Reshaping a helical minibinder against a gene transfer agent family protein

The starting design is a 94-residue minibinder with three helices, and it lies against a mostly helical surface of its target, a gene transfer agent family protein. All structures and outcomes here come from comparing computer predictions, and none has been measured.

Target sequence: MNPNPTSLTEIAAGARSAMFLGTEIAWRLTDVLVAKGILTKGEARSTLYAIAGGIRDDADGTTSTESTEVLARHLEEAGDRYKA

Starting binder: NEPNRRFTGAEIRELVRLLTRLFKAYIVFAESFETDVSRAIAALEEILRIFDQPEALRPLDAPVLADYRANVETRLGAFREYQARERAASGEPS

Here is the predicted structure of the unmutated complex.
Amino acid sequence: MNPNPTSLTEIAAGARSAMFLGTEIAWRLTDVLVAKGILTKGEARSTLYAIAGGIRDDADGTTSTESTEVLARHLEEAGDRYKA
Amino acid sequence: NEPNRRFTGAEIRELVRLLTRLFKAYIVFAESFETDVSRAIAALEEILRIFDQPEALRPLDAPVLADYRANVETRLGAFREYQARERAASGEPS
């Protein structure tokens, strides 16, 4: 039994999925802002699309990764939920 | 009775900037946690700084945001503890 291991594998359990929490946070936040009337649905959609564009930007050196594209598409899909 | 006024264009641009930083920090964490614990720790610290931005995030649901922040704090503590144990075990001089 290894009840107190210090391996990266154990402390990193679920860590890869943590990047999708960022996506969840973003659409939950825009959803709350729409519900409170702080953003319109159109503004919420534009916000999520702008974030997707920002993470795809090659100038930052983090664009074009598989993870970046998956997250950007997830944001755009979330933004599409605000269509009338 | 607290007002929930509309965001201006400048406030929306600040929101976009902050959330883009958040996503980039999560990408860095996801790409580094297995091979570069120091970079993973720095990414988690950046995420916490974003959660502590009061002006742009002021109207957000505090209990939900606190839940996400607590998750990051817990993970940061685990990686910091791991790093400290590894340095002590290796006899790393500093």
């Amino acid at each position: 039994m290894n009840p107190n291991p210090t391996s990266l594998t154990e402390i990193a359990a679920g860590a890869r999925s943590a990047m999708f929490l960022g996506t969840e946070i973003a659409w939950r936040l825009t959803d709350v802002l729409v519900a409170k009337g702080i953003l319109t649905k159109g503004e919420a959609r534009s916000t999520l699309y702008a974030i997707a564009g920002g993470i795809r930007d090659d100038a930052d050196g983090t664009t074009s990764t598989e993870s970046t594209e998956v997250l950007a598409r997830h944001l755009e899909e979330a933004g599409d939920r605000y269509k009338a | 009775n607290e007002p929930n006024r509309r965001f201006t264009g400048a406030e929306i641009r600040e929101l976009v900037r902050l959330l883009t930083r958040l996503f980039k920090a999560y990408i860095v964490f996801a790409e580094s946690f297995e091979t570069d614990v120091s970079r993973a720790i720095a990414a988690l610290e950046e995420i916490l700084r974003i959660f502590d931005q009061p002006e742009a995030l002021r109207p957000l649901d505090a209990p939900v945001l606190a839940d996400y922040r607590a998750n990051v704090e817990t993970r940061l503590g685990a990686f910091r503890e791991y790093q400290a144990r590894e340095r002590a075990a290796s006899g790393e001089p500093s």

The binder's first helix sets V16, L19, F23, Y26 and I27 against largely hydrophobic target side chains, while its third helix adds P59, Y68, F79 and Y82. From the loops, binder R6 and E34 form salt bridges with target E43 and R16, respectively. Each candidate carries mutations made in the best binder so far, the working design, and is judged against it.

1. Binder I27, in the first helix, rests against target T68 and L71. Does I27→Q strengthen the binder's hold? No, predicted binding stays roughly where it was, and the working design is unchanged. The polar glutamine only grazes target M19 and T68, which suggests that the isoleucine's packing adds little in this setting.

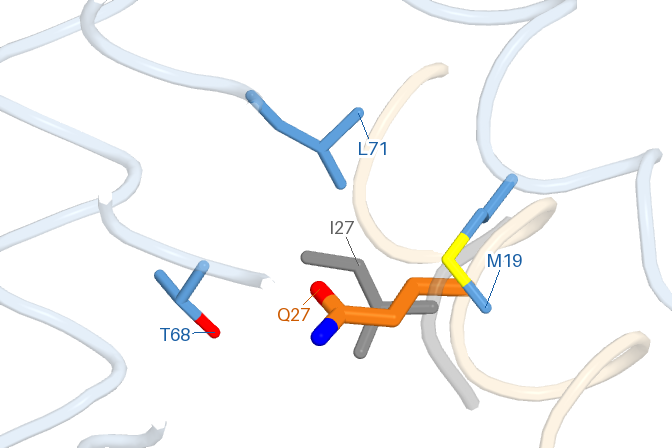
I27→Q beside target M19, T68 and L71, with the old side chain gray, the new one orange and target residues blue. These views use one predicted model apiece and draw its polar contacts as dashes; only those that persist from model to model count as bonds in the text.

2. In the third helix, binder N71 just brushes target L21. What is the expected outcome of N71→Q? Probably unchanged binding, so the mutation is dropped. Glutamine offers the same amide on a longer arm, yet it makes the same faint contact.

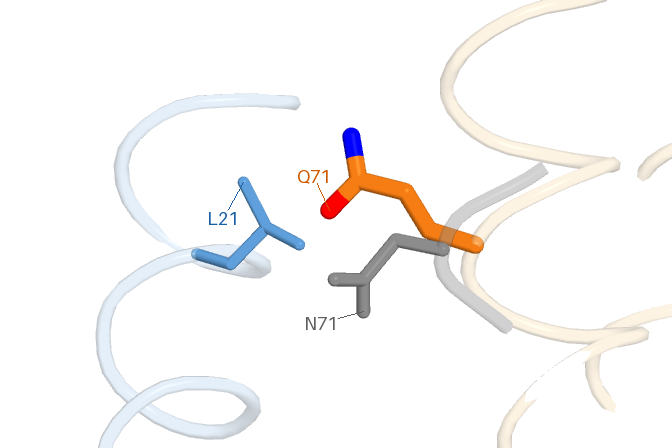
N71→Q next to target L21.

3. Binder V64, also in the third helix, makes only glancing contact with target R28. Is V64→I an upgrade? No, the prediction is more of a sidegrade, and valine stays. Isoleucine still hardly reaches R28, so its extra carbon seems to bury little new surface.

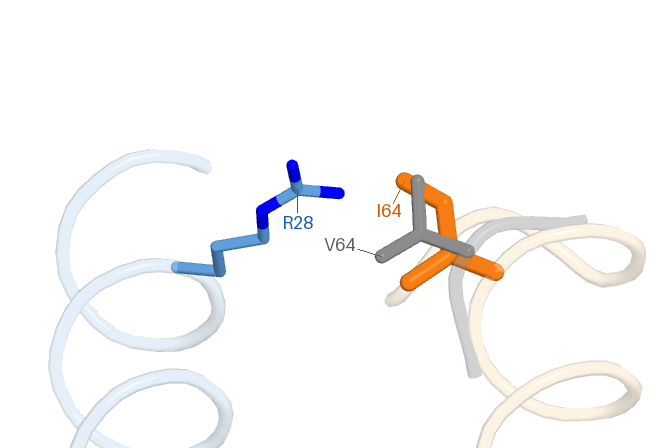
V64→I next to target R28.

4. Binder N4, in the opening loop, lies against target K36 and I38. Binder Y68, in the third helix, hydrogen-bonds to target E24 and packs against E24, I25 and R28. Do N4→I and Y68→D together reduce affinity? No, modelled affinity seems steady, and neither is kept. The isoleucine retains the I38 contact, while the aspartate keeps I25 and forms a salt bridge with R28. That charge pair, along with a new one between binder K24 and target D58, may offset the lost ring and hydrogen bond.

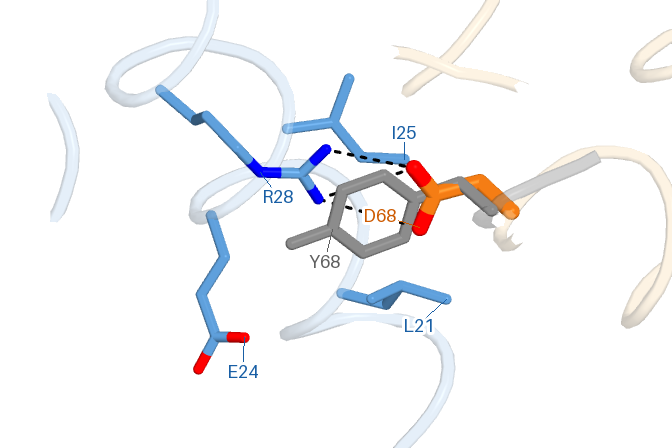
Y68→D among target L21, E24, I25 and R28.

5. Binder R85, far along the third helix, skims target N4, P5 and T6. Does R85→E make a better binder than the working design? No, the two are predicted to be on par, so arginine remains. Glutamate hydrogen-bonds to the backbone of target T6, but such a bond at the rim probably competes with water and earns little.

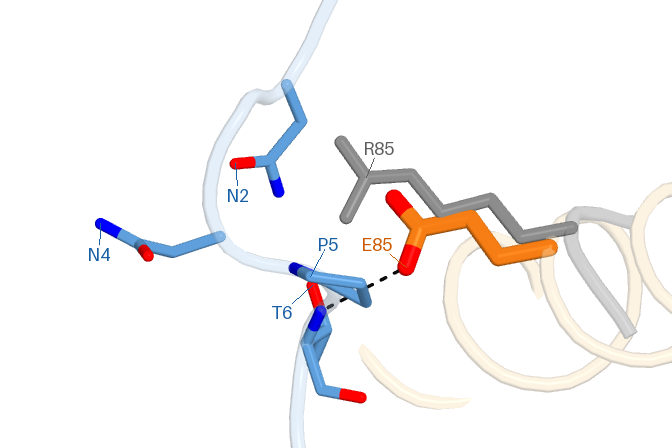
R85→E near target N2, N4, P5 and T6.

6. Binder F23 projects from the first helix toward target G22, T23, A26, I51 and L75. Does F23→V tighten the binder's grip? Yes, it strengthens predicted binding, and this candidate becomes the working design. Valine sits against target T23 and I55. Nearby, binder K24 gains a salt bridge with target D58, and binder E31 a hydrogen bond to the backbone of target S64. A plausible reading is that the large ring props the helix away, while a compact side chain lets its neighbors settle into place.

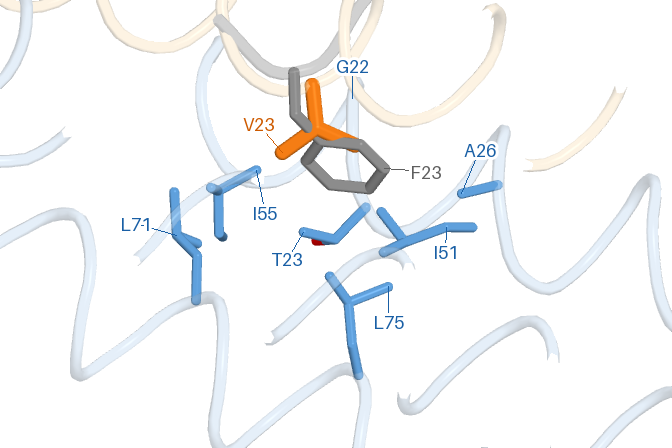
F23→V among target G22, T23, A26, I51, I55 and L75.

7. Binder A30, in the first helix, touches target M19. Binder P59, in the third, meets target L33 and I38, and its backbone hydrogen-bonds to K36. What should we expect from A30→K with P59→I? Binding is probably unchanged, and the pair is set aside. Lysine still leans on M19, whereas the isoleucine only grazes L33. Binder D61 picks up a salt bridge with target K36, which may make up for the proline's lost contacts.

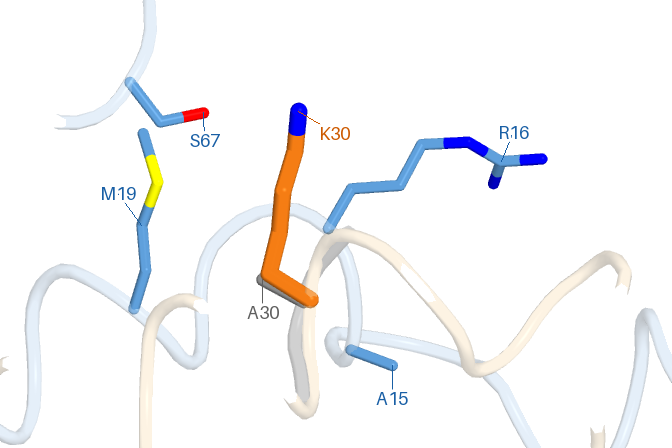
A30→K with target A15, R16, M19 and S67.

8. Binder L15, in the first helix, contacts target L33, and binder R75, in the third, hydrogen-bonds to the backbone of target A13. Is L15→K with R75→E an upgrade? No, it is computed to be a sidegrade, and neither goes forward. Lysine lies against target L29, perhaps using its hydrocarbon stem as a substitute for leucine. Glutamate loses the backbone bond and only brushes target I11 and A13.

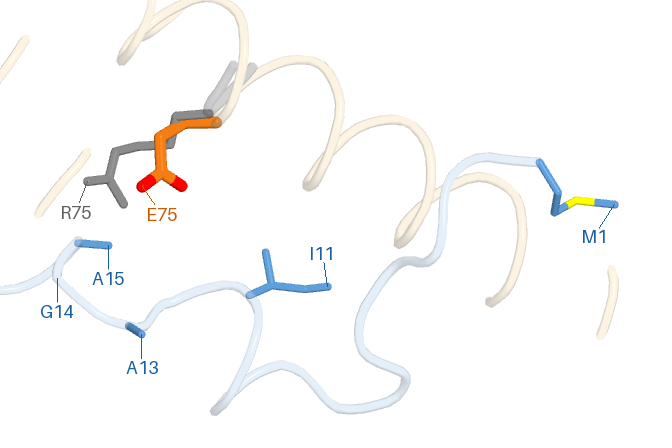
R75→E near target I11, A13, G14 and A15.

9. Binder E31, late in the first helix, nestles against target T63 and S64, hydrogen-bonding to S67 and to both the side chain and backbone of S64. Does E31→K lower affinity? No, predicted affinity appears to hold, though without a gain glutamate stays. Lysine keeps only a bond to the S64 backbone. Tolerance of a charge reversal suggests that the glutamate's particular network is dispensable.

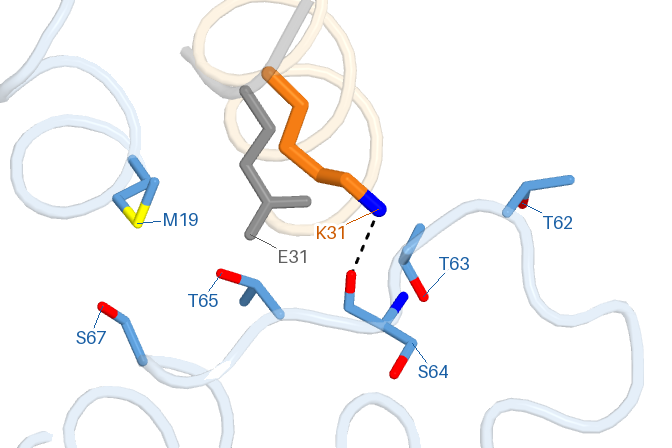
E31→K beside target T62, T63, S64, T65 and S67.

10. On the binder's first helix, I12 packs against target L39 and E43, and I27 now meets target T63 and L71. Is a version with I12→V and I27→R the better binder? No, the two come out level in the prediction, and both isoleucines remain. The shorter valine scarcely reaches target L39 and T47. Arginine preserves the contacts at position 27 and adds a hydrogen bond to target T68, but binder E31 lets go of target S64. Gains and losses may cancel.

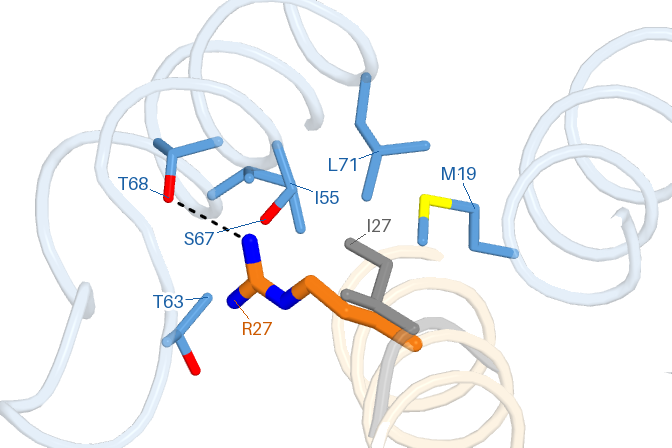
I27→R among target M19, I55, T63, S67, T68 and L71.

11. Binder E81, in the third helix, has no consistent contact with the target. Does E81→H strengthen the interaction? No, modelled binding stays about where it was, and the mutation is left behind. Histidine just grazes target N4, probably too far out on the edge to matter.

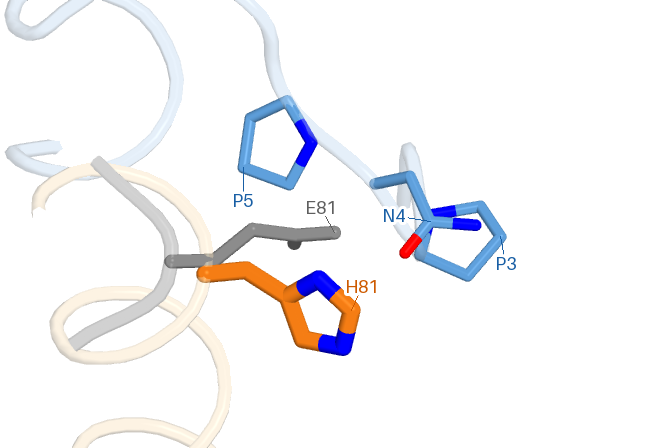
E81→H near target P3, N4 and P5.

12. Binder I27 still rests on target T63 and L71, while binder D61, in the third helix, has no lasting partner on the target. What is the expected outcome of I27→Q with D61→F? Probably improved binding, and both mutations join the working design. Glutamine keeps the isoleucine's contacts and hydrogen-bonds to target T68 and the backbone of S64. Phenylalanine covers target L29 and L33, a greasy patch that should suit a ring better than a carboxylate. I27→Q alone is neutral in the starting design, but that design still has F23, so the credit cannot be assigned to either mutation.

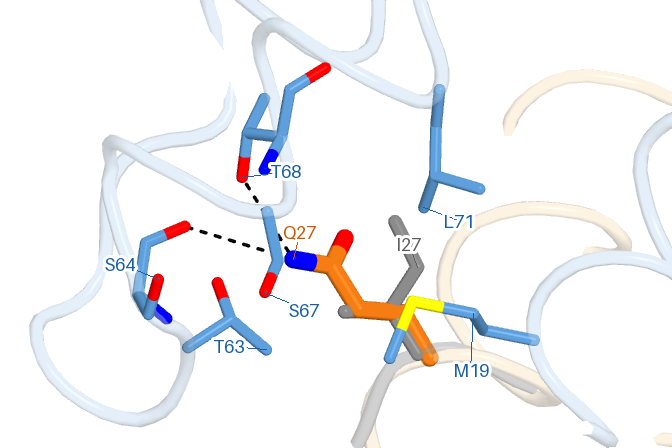
I27→Q among target M19, T63, S64, S67, T68 and L71.

13. Binder F33, in the loop after the first helix, lies across target A12, A15 and R16. Is F33→Y an upgrade? No, it looks like a sidegrade in the prediction, so phenylalanine stays. Tyrosine covers the same residues, which suggests that the shared ring does the work and the hydroxyl adds little.

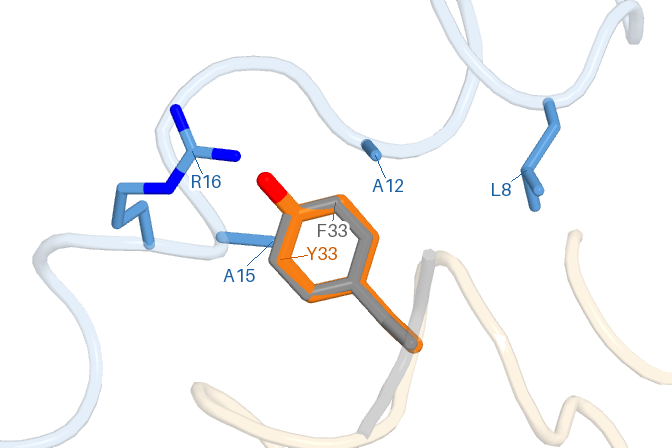
F33→Y against target L8, A12, A15 and R16.

14. Binder L15 now touches target L33 and T47, while binder R75 bonds to the backbone of target A13 and rests on A15. Do L15→F and R75→S cost affinity? No, computed affinity seems steady, and the working design stands. Phenylalanine extends the leucine's contacts to target L29 and T30, while serine makes no sustained contact. Broader packing at one site may balance a loss at the other.

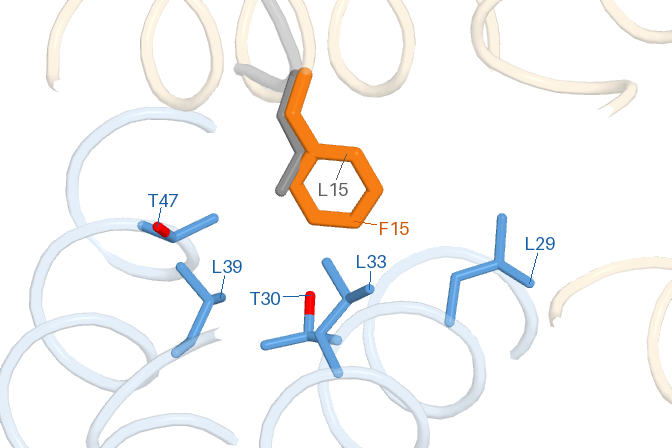
L15→F, from its pairing with R75→S, among target L29, T30, L33, L39 and T47.

15. With binder L15 still on target L33 and T47, and binder R75 on target A13 and A15, does L15→F with R75→V give a better binder? No, it is predicted to match the working design and is not adopted. The ring again reaches target L29, T30, L33 and T47. Valine meets target I11, but binder A78 loses that residue and binder F79 loses target A12. Since positions 15 and 75 change together in these candidates, offsetting effects cannot be told apart from simple tolerance.

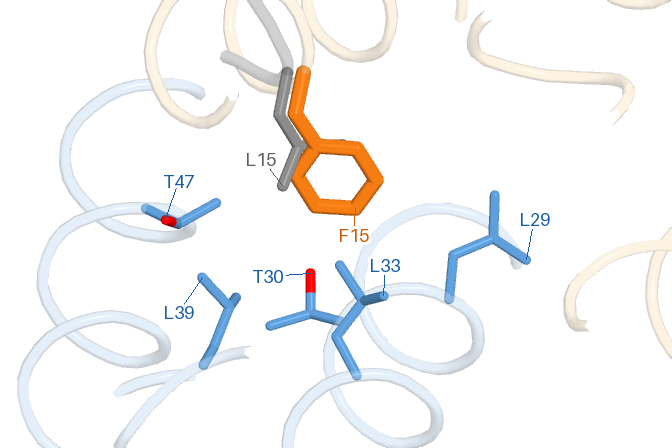
L15→F, from its pairing with R75→V, among target L29, T30, L33, L39 and T47.

16. In the binder's third helix, Y82 covers target S7, L8 and I11, and R85 now touches and hydrogen-bonds to target T6. Do Y82→L and R85→Q firm up the hold? No, predicted binding is about the same, and neither is retained. Leucine keeps L8 and I11, while glutamine falls out of regular contact. Preserving the hydrophobic contacts may be enough at this end.

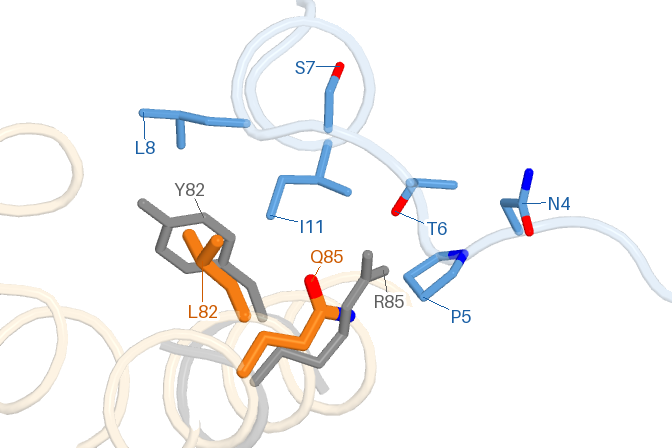
Y82→L and R85→Q beside target N4, P5, T6, S7, L8 and I11.

The best design overall is candidate 12, which carries F23→V, I27→Q and D61→F. It is predicted to bind far better than the starting design, and its interface is modelled with confidence.

Final binder: NEPNRRFTGAEIRELVRLLTRLVKAYQVFAESFETDVSRAIAALEEILRIFDQPEALRPLFAPVLADYRANVETRLGAFREYQARERAASGEPS

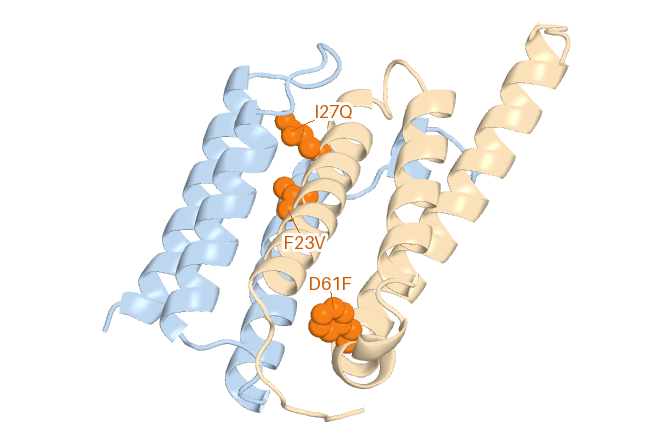
The whole final complex, with the target pale blue, the binder pale orange and the side chains that differ from the start shown as orange spheres.

For this target, the predictions favor a long hydrophobic face with polar groups along its border. Binder I12, V16, L19, V23 and Y26 supply that face on the first helix, with F7 and F33 covering patches at either end. The clearest preference is at binder position 23, where compact valine suits the surface around target T23, I55 and L75. Also favored, as a pair, are a hydrogen-bonding glutamine at binder position 27, facing target S64 and T68, and an aromatic ring at position 61, over target L29 and L33.

Binder F79 and the salt bridges from R6 and E34 are present in both the first and final designs, though like F7, V16, L19 and Y26 they are never varied, so their value is inferred from structure alone. Binder position 33 accepts either phenylalanine or tyrosine, and positions 31 and 85 tolerate charge reversal. The predictions argue against a bulky phenylalanine at position 23, and against expecting gains from a slightly longer side chain or an isolated hydrogen bond at the rim.